The target was S-(hydroxymethyl)glutathione dehydrogenase from Enterobacterales, or possibly one domain of it. Its binding site brought together both ends of the chain, each contributing helix and loop.

Target sequence: MHISFNLFLFKKAIEEELNIVEWNPNTEQLGEMRNEILKLNGDEDISEVEKIVFSIYKKPIKQMIFNGLDTSRASSLLAKINALPNKK

Starting antibody Fv: VH: QVQLQQSGPRLVRPSQTLSLTCAISGDSITDTSYLWSWIRQSPSRGLEWLGRTYYYQRWYNDYAVSVKSRITVNPDTSRNQFTLQLNSVTPEDTALYYCARFNVLVDEEYFDYWGQGTLVTVSS VL: QSALTQPASVSGSPGQSITISCTGTSSDDDYEFLVSWYQQHPDKAPKVLLYDNSKRASGVSSRFSGSKSGNTASLTISGLQAEDQADYHCSSREDDTTQVFGGGTKLTVL

A model of the two together, with the target as the first chain:
Amino acid sequence: MHISFNLFLFKKAIEEELNIVEWNPNTEQLGEMRNEILKLNGDEDISEVEKIVFSIYKKPIKQMIFNGLDTSRASSLLAKINALPNKK
Amino acid sequence: QVQLQQSGPRLVRPSQTLSLTCAISGDSITDTSYLWSWIRQSPSRGLEWLGRTYYYQRWYNDYAVSVKSRITVNPDTSRNQFTLQLNSVTPEDTALYYCARFNVLVDEEYFDYWGQGTLVTVSS
Amino acid sequence: QSALTQPASVSGSPGQSITISCTGTSSDDDYEFLVSWYQQHPDKAPKVLLYDNSKRASGVSSRFSGSKSGNTASLTISGLQAEDQADYHCSSREDDTTQVFGGGTKLTVL
């Protein structure tokens, strides 16, 4: 009735890395996001991940706001994606 | 050959905690392709999914809304097993309890191995 | 509590085909209804027959087949045999994190 469990875990990983509070992406959007994020090297600023996610989702996303500088890199998210259950 | 072997008491008094154990052989509880589940069966409710534990980066739990306030499912990696605790039981919790492995490999989602079942009676 | 509706019972004669339905109640337009089917003989644990609506689990006879149309999944048993007399359960995802079973169908082979 909903997205696959693998894509559900991917969705949770994005929510954690981008501090997303509320959104409702579908299976096609999540799959596309995963494919585009997997093209990254890992050295990129987390803002590059945000650009990919927002360009595909195309709707407003509510994020939790934190004080201070965010120096996160794409590599943290890539590590979570590579740990997903997968037959490859 | 994967096997799930259940153990635990068959009679529990109202208001006490129901505790069951599922021991896994032929597979590892930390295999990320699998979710470790508890399901119960009664004449009035049929098969009822209760909850699960699984490993992805860390341990997670998901529970059915109907029992969420009373249920805990715990992994034990050193013994390669997982447990069900259901607090504050009533006669409505009388059922045949199963543990089961849920496959999520390559988005193939089904229960592929089941324990032998444990009939738990909640009665004074 | 069950979001999946199955007929309570069905019957058939040896050699015939029978079909058991499993209907969800979702109204979501982006809904993907994926069902797995289980056979349960008396005093035994369920055994998976099909997953993803139509794919057979390892070792399951080709007499068992499945299909889906909209919110209704169907299990078909062809060449009905006495040993097919059992309870049959469908299951699907209830939401992103939970599962649900249908009420079950008792198949009688006459």

Numbering is sequential along each chain, and binder residues are marked VH or VL. All structures and effects on binding came from computational prediction, and none was measured.

In the starting design, VH gathered around target F5 and reached across to L9 and A83 to P85, while VL covered target M1 to S4 and F8. Each variant was made from, and compared with, the best design so far, called the incumbent.

Y to F at VH position 56 was predicted to leave binding about the same. Phenylalanine kept the packing against target L9, A83 and L84 but lost the hydrogen bond to the K80 backbone, suggesting that the hydroxyl added little. The starting design remained the incumbent.

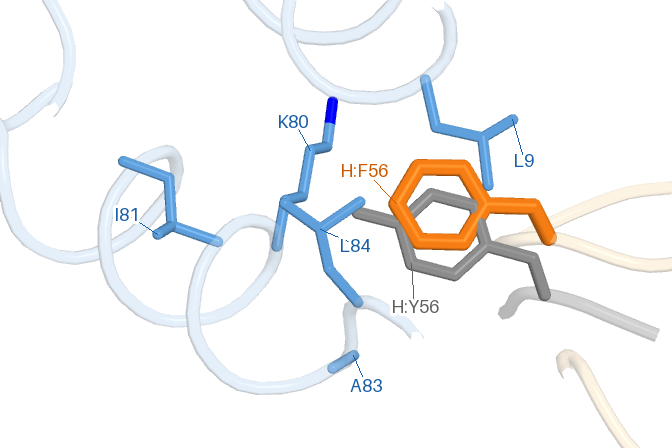
Y (gray) to F (orange) at VH position 56, with target L9, K80, A83 and L84 in blue. Each close-up shows one of several predicted models, with close polar atoms joined by dashes; the text goes by what most predictions agree on, which may be fewer bonds.

R to K at VL position 93 was predicted to strengthen binding, and this variant became the incumbent. Arginine had hydrogen-bonded to the backbone of target H2 and I3 and lain against H2 and S4. Lysine kept only the H2 packing, and VH R52 left target F5, but VL D96 gained a hydrogen bond to the target I3 backbone. The slimmer cation may have let its loop settle more comfortably.

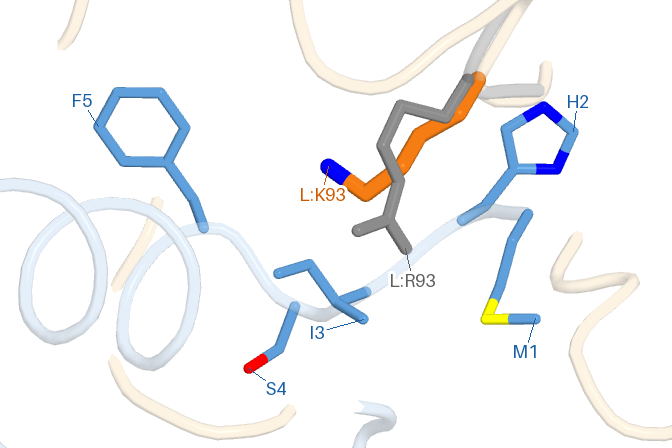
R to K at VL position 93, beside target M1 to F5.

T to Y at VH position 32, together with K to Q at VL position 93, was computed to be unfavorable. Tyrosine turned a glancing contact into packing against target A83, L84 and P85, and glutamine bonded to the I3 backbone. However, VL E94 and D96 lost their hydrogen bonds to target H2 and I3, which may have outweighed the gains.

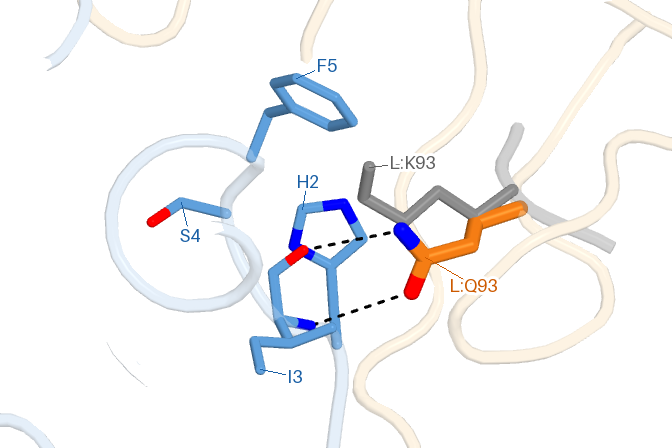
K to Q at VL position 93, beside target H2 to F5.

A variant with E to D at VH position 108 and E to Y at VH position 109 was expected to be a weaker binder. The shorter aspartate no longer reached target K87, and tyrosine only grazed L7 and F8, whereas glutamate had bonded to the F5 backbone. The antibody shifted, taking VH L35 and Y54 off target F5.

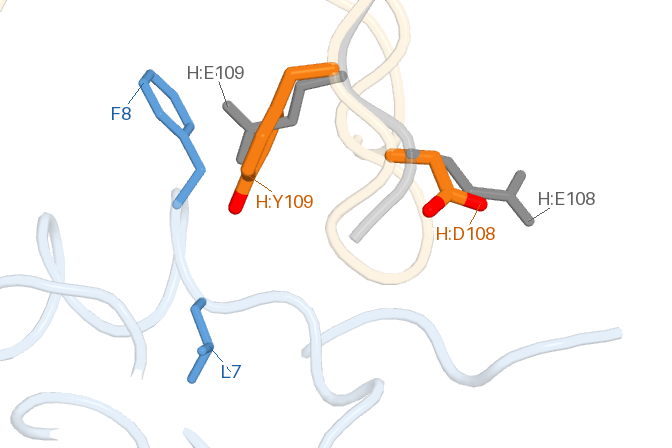
E to D at VH position 108 and E to Y at 109, near target L7 and F8, with the old binder overlaid on the new pose.

Combining V to T at VH position 106 with D to T at VL position 29 was computed to be roughly neutral, so the incumbent stayed. Valine's contact with target N6 disappeared at little apparent cost, and neither residue at VL position 29 had a lasting target contact.

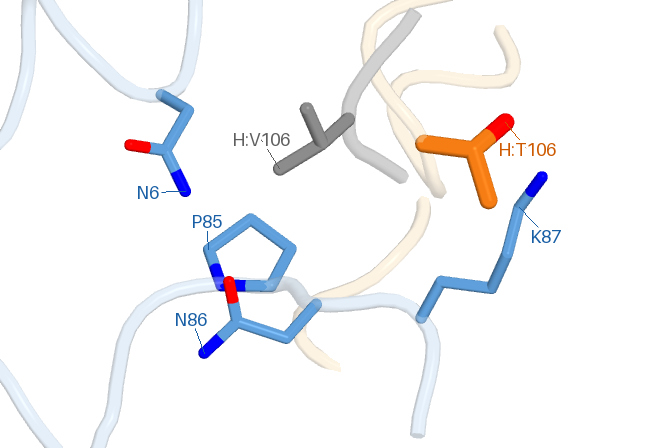
V to T at VH position 106, near target N6 and P85 to K87.

Alone, D to T at VL position 29 made little predicted difference and was not kept. This fitted a position that engaged the target neither before nor after.

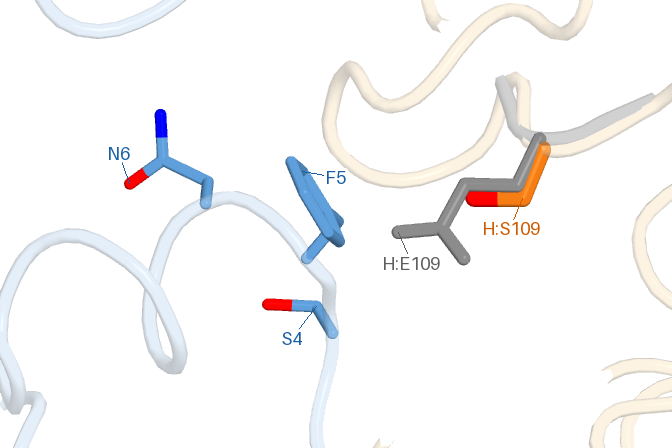
E to S at VH position 109, near target S4, F5 and N6.E to S at VH position 109, tried just before that single VL mutation, was predicted to weaken binding. Glutamate had hydrogen-bonded to the target F5 backbone, a distance serine was probably too short to span. The variant could not be placed reliably on the target, so its contacts remained unknown.

D to T at VL position 29, which followed it with no clear predicted effect, therefore left the incumbent with VL K93 as its only mutation.

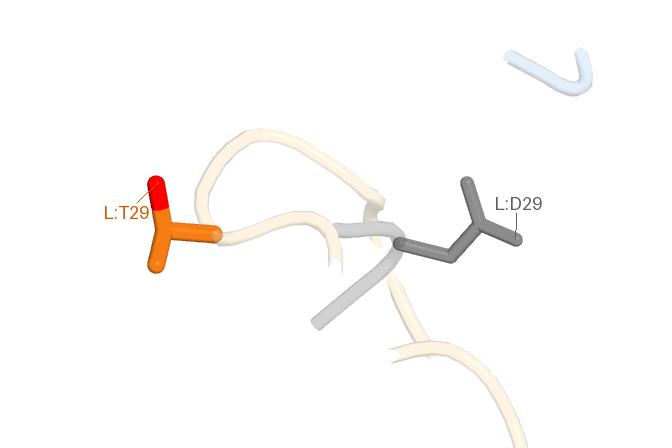
D to T at VL position 29, with the old binder overlaid on the new pose and no target residue nearby.

With D to Y at VL position 96, the antibody was predicted to bind worse. Tyrosine lay against target I3 and F8 but gave up aspartate's hydrogen bond to the I3 backbone. Extra nonpolar surface apparently did not replace that polar interaction.

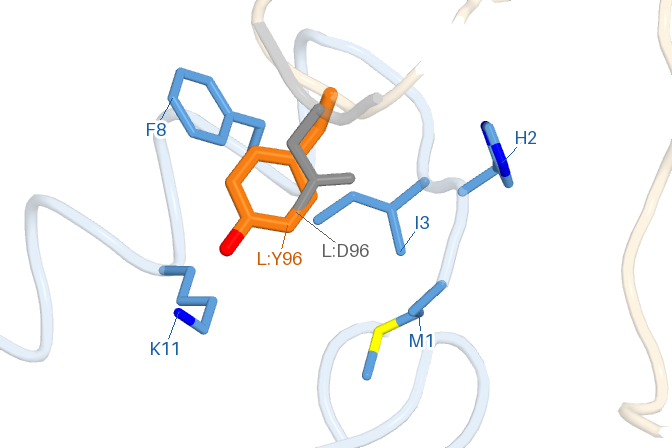
D to Y at VL position 96, near target H2, I3 and F8.

Y to L at VH position 56 plus E to R at VL position 94 was computed to be strongly unfavorable. The tyrosine had covered target L9, A83 and L84, and the glutamate's backbone had bonded to H2. No trustworthy complex emerged, so contacts could not explain the result or divide it between the mutations.

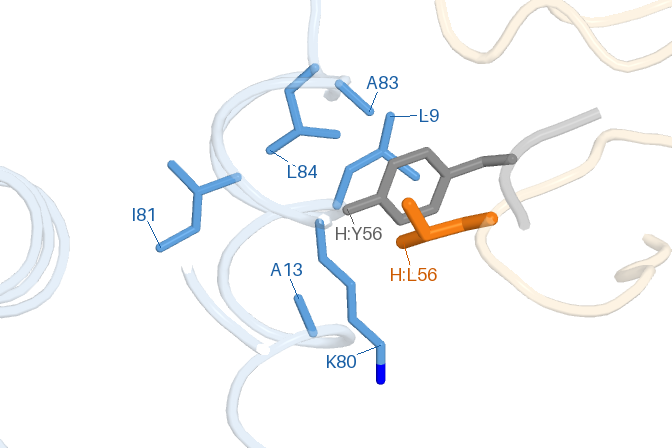
Y to L at VH position 56, near target L9, K80, A83 and L84.

V to D at VH position 106 was expected to give a stronger binder and was carried forward. Valine had rested on target N6. Aspartate instead paired backbone to backbone with P85, and both packed against K87 and bonded to its backbone. Nearby, VH V104 and D107 gained hydrogen bonds to target N6 and S4. A small acidic residue plausibly suited the target's lysine-rich tail.

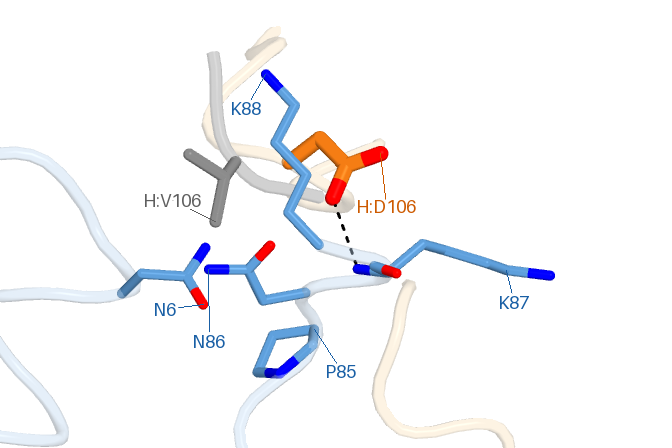
V to D at VH position 106, near target N6 and P85 to K88.

T to W at VL position 97 was predicted to weaken binding greatly. Threonine had touched target F8, while tryptophan also reached I3, S4 and F5. The antibody moved, and VH V104 lost its hold on target N6 and P85. The large ring seemed to fit only by displacing the rest of the interface.

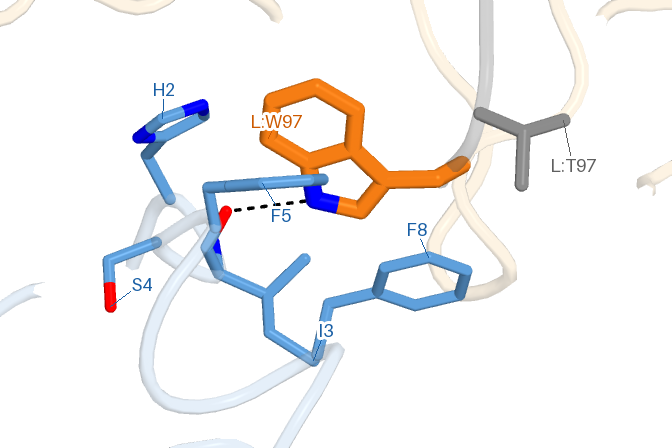
T to W at VL position 97, near target I3, S4, F5 and F8.

E to D at VH position 109 was computed to be unfavorable. Aspartate kept the bond to the target F5 backbone and added packing on S4. Although contacts appeared at target N24 and R34, VH R58 lost its salt bridge to target E16 and VH V104 its bond to N6. Reaching F5 with a shorter side chain may have pulled other residues out of place.

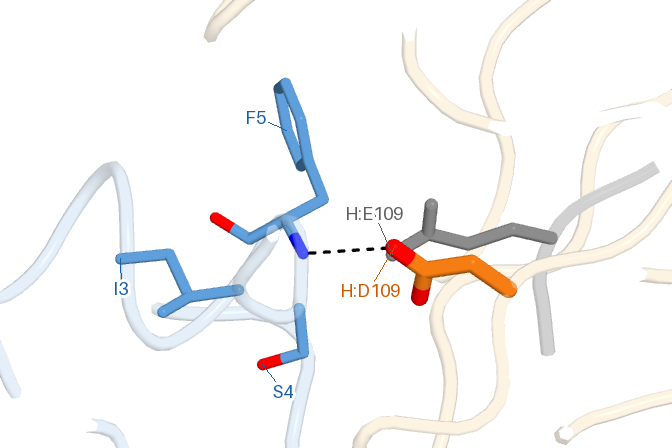
E to D at VH position 109, beside target I3, S4 and F5.

The variant pairing Y to F at VH position 56 with Y to N at VH position 60 was predicted to bind better and became the incumbent. Phenylalanine again covered target L9, A83 and L84 without the K80 bond, and asparagine gave up tyrosine's contact with K12. These losses did not explain the gain. Phenylalanine alone had been neutral in an earlier background, but asparagine was never tried alone, so the credit belonged to the pair.

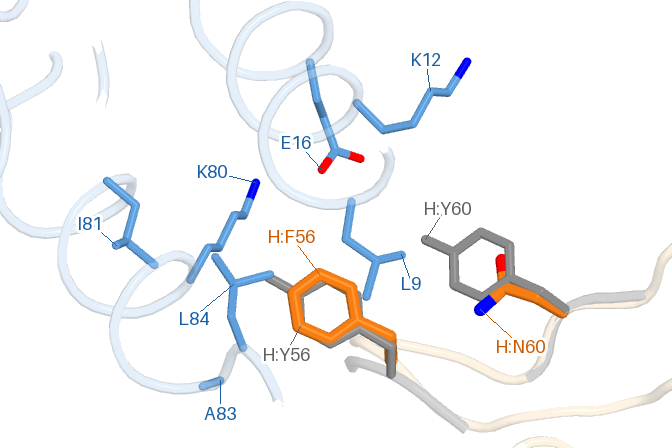
Y to F at VH position 56 and Y to N at 60, near target L9, K12, A83 and L84.

D to Q at VH position 106 was predicted to weaken binding. Aspartate's hydrogen bonds with the backbone of target P85, K87 and K88 gave way to a bond from glutamine's backbone to N86, and neighboring VH residues lost contacts with target P85 and N6. Either the added length or the missing charge could have been responsible.

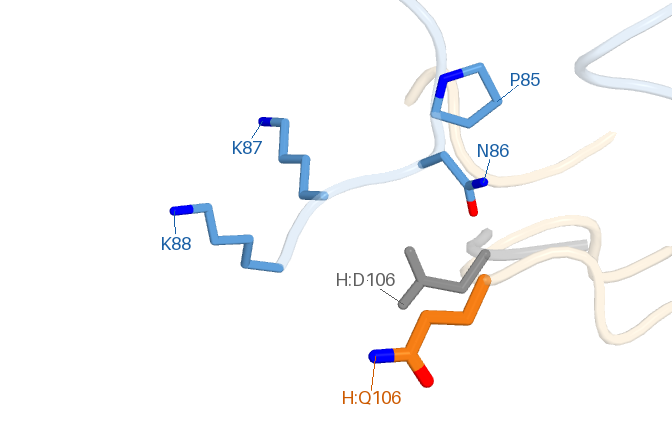
D to Q at VH position 106, beside target P85 to K88.

A weaker binder was expected from F to M at VH position 56. Methionine kept target L9 but traded A83 and L84 for P85, and the salt bridge from VH R58 to target E16 disappeared. A flat ring seemed to fill this patch better than a flexible chain.

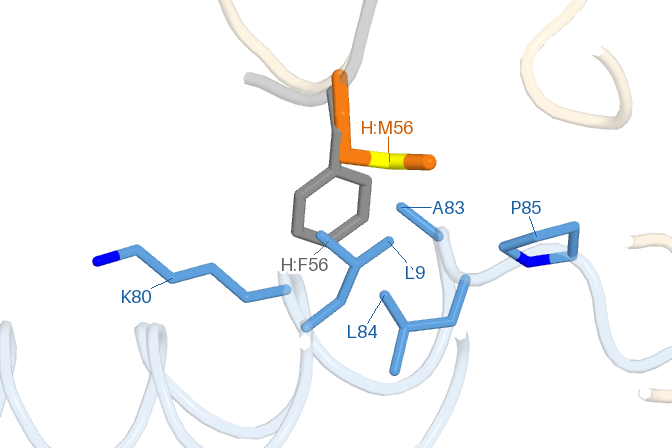
F to M at VH position 56, near target L9 and A83 to P85.

D to H at VL position 95 was computed to be unfavorable. Aspartate had merely brushed target H2, as histidine did M1. The effect was probably indirect, since VH V104, L105 and D106 lost contacts with target N6 or P85.

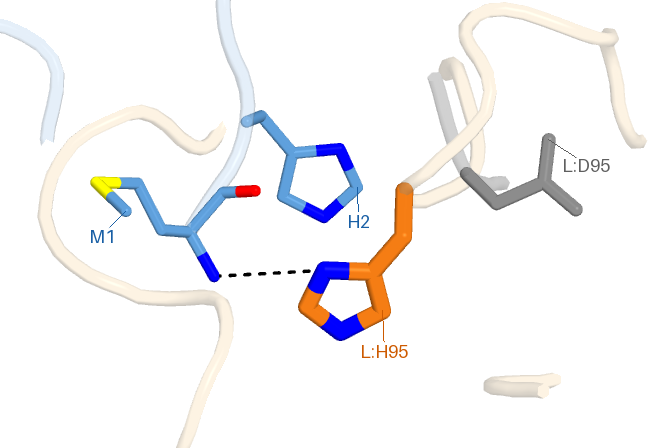
D to H at VL position 95, near target M1 and H2.

After D to M at VL position 96, the antibody was predicted to bind worse. Like tyrosine, methionine packed against target I3 and F8 without the bond to the I3 backbone, supporting the inference that this bond mattered.

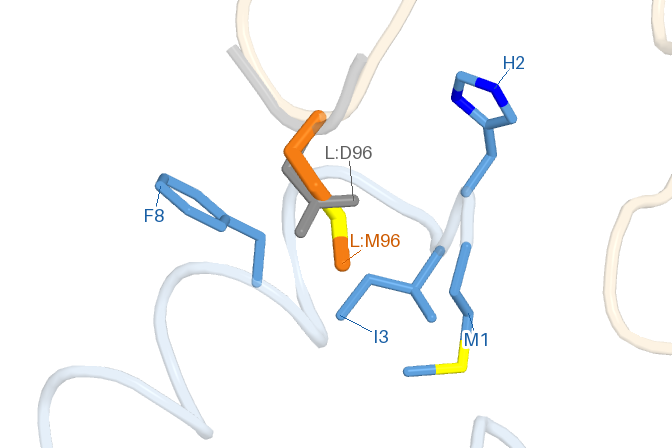
D to M at VL position 96, near target H2, I3 and F8.

D to H at VH position 107 was predicted to weaken binding. Histidine preserved the packing on target S4 and N6 and the bond to S4, but lost aspartate's hydrogen bonds to N6, and VH V104 lost its bond there too. The compact carboxylate appeared better at bridging these polar residues.

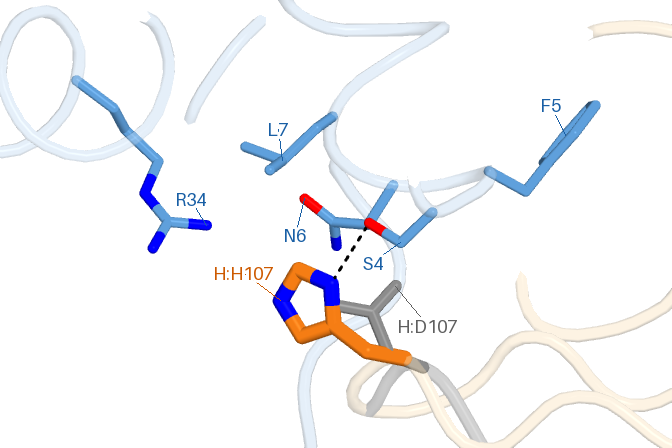
D to H at VH position 107, near target S4, N6 and R34.

The best design overall carried R to K at VL position 93 and, in VH, Y to F at position 56, Y to N at position 60 and V to D at position 106. It was predicted to bind far better than the start, with a confidently modelled interface.

Final antibody Fv: VH: QVQLQQSGPRLVRPSQTLSLTCAISGDSITDTSYLWSWIRQSPSRGLEWLGRTYYFQRWNNDYAVSVKSRITVNPDTSRNQFTLQLNSVTPEDTALYYCARFNVLDDEEYFDYWGQGTLVTVSS VL: QSALTQPASVSGSPGQSITISCTGTSSDDDYEFLVSWYQQHPDKAPKVLLYDNSKRASGVSSRFSGSKSGNTASLTISGLQAEDQADYHCSSKEDDTTQVFGGGTKLTVL

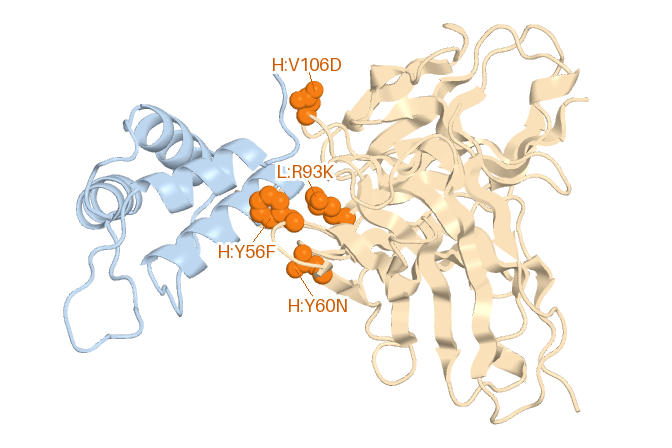
The final complex, with the target pale blue, the binder pale orange and the mutated side chains as orange spheres.

Taken together, the predictions favored nonpolar packing alongside hydrogen bonds to the target's exposed backbone. VH L35, Y54 and V104 surrounded target F5, and an aromatic ring at VH position 56 suited target L9, A83 and L84. Acidic residues of particular lengths were preferred around them: aspartate at VH position 106 for the target's C-terminal tail, at VH position 107 for S4 and N6, and at VL position 96 for I3, with the longer glutamate at VH position 109 for F5. Lysine was favored over arginine at VL position 93, as was VH N60 with F56 over the original tyrosines. The predictions disfavored a bulky ring at VL position 97, histidine at VL position 95, and trading hydrogen bonds to the target backbone for extra hydrophobic contact.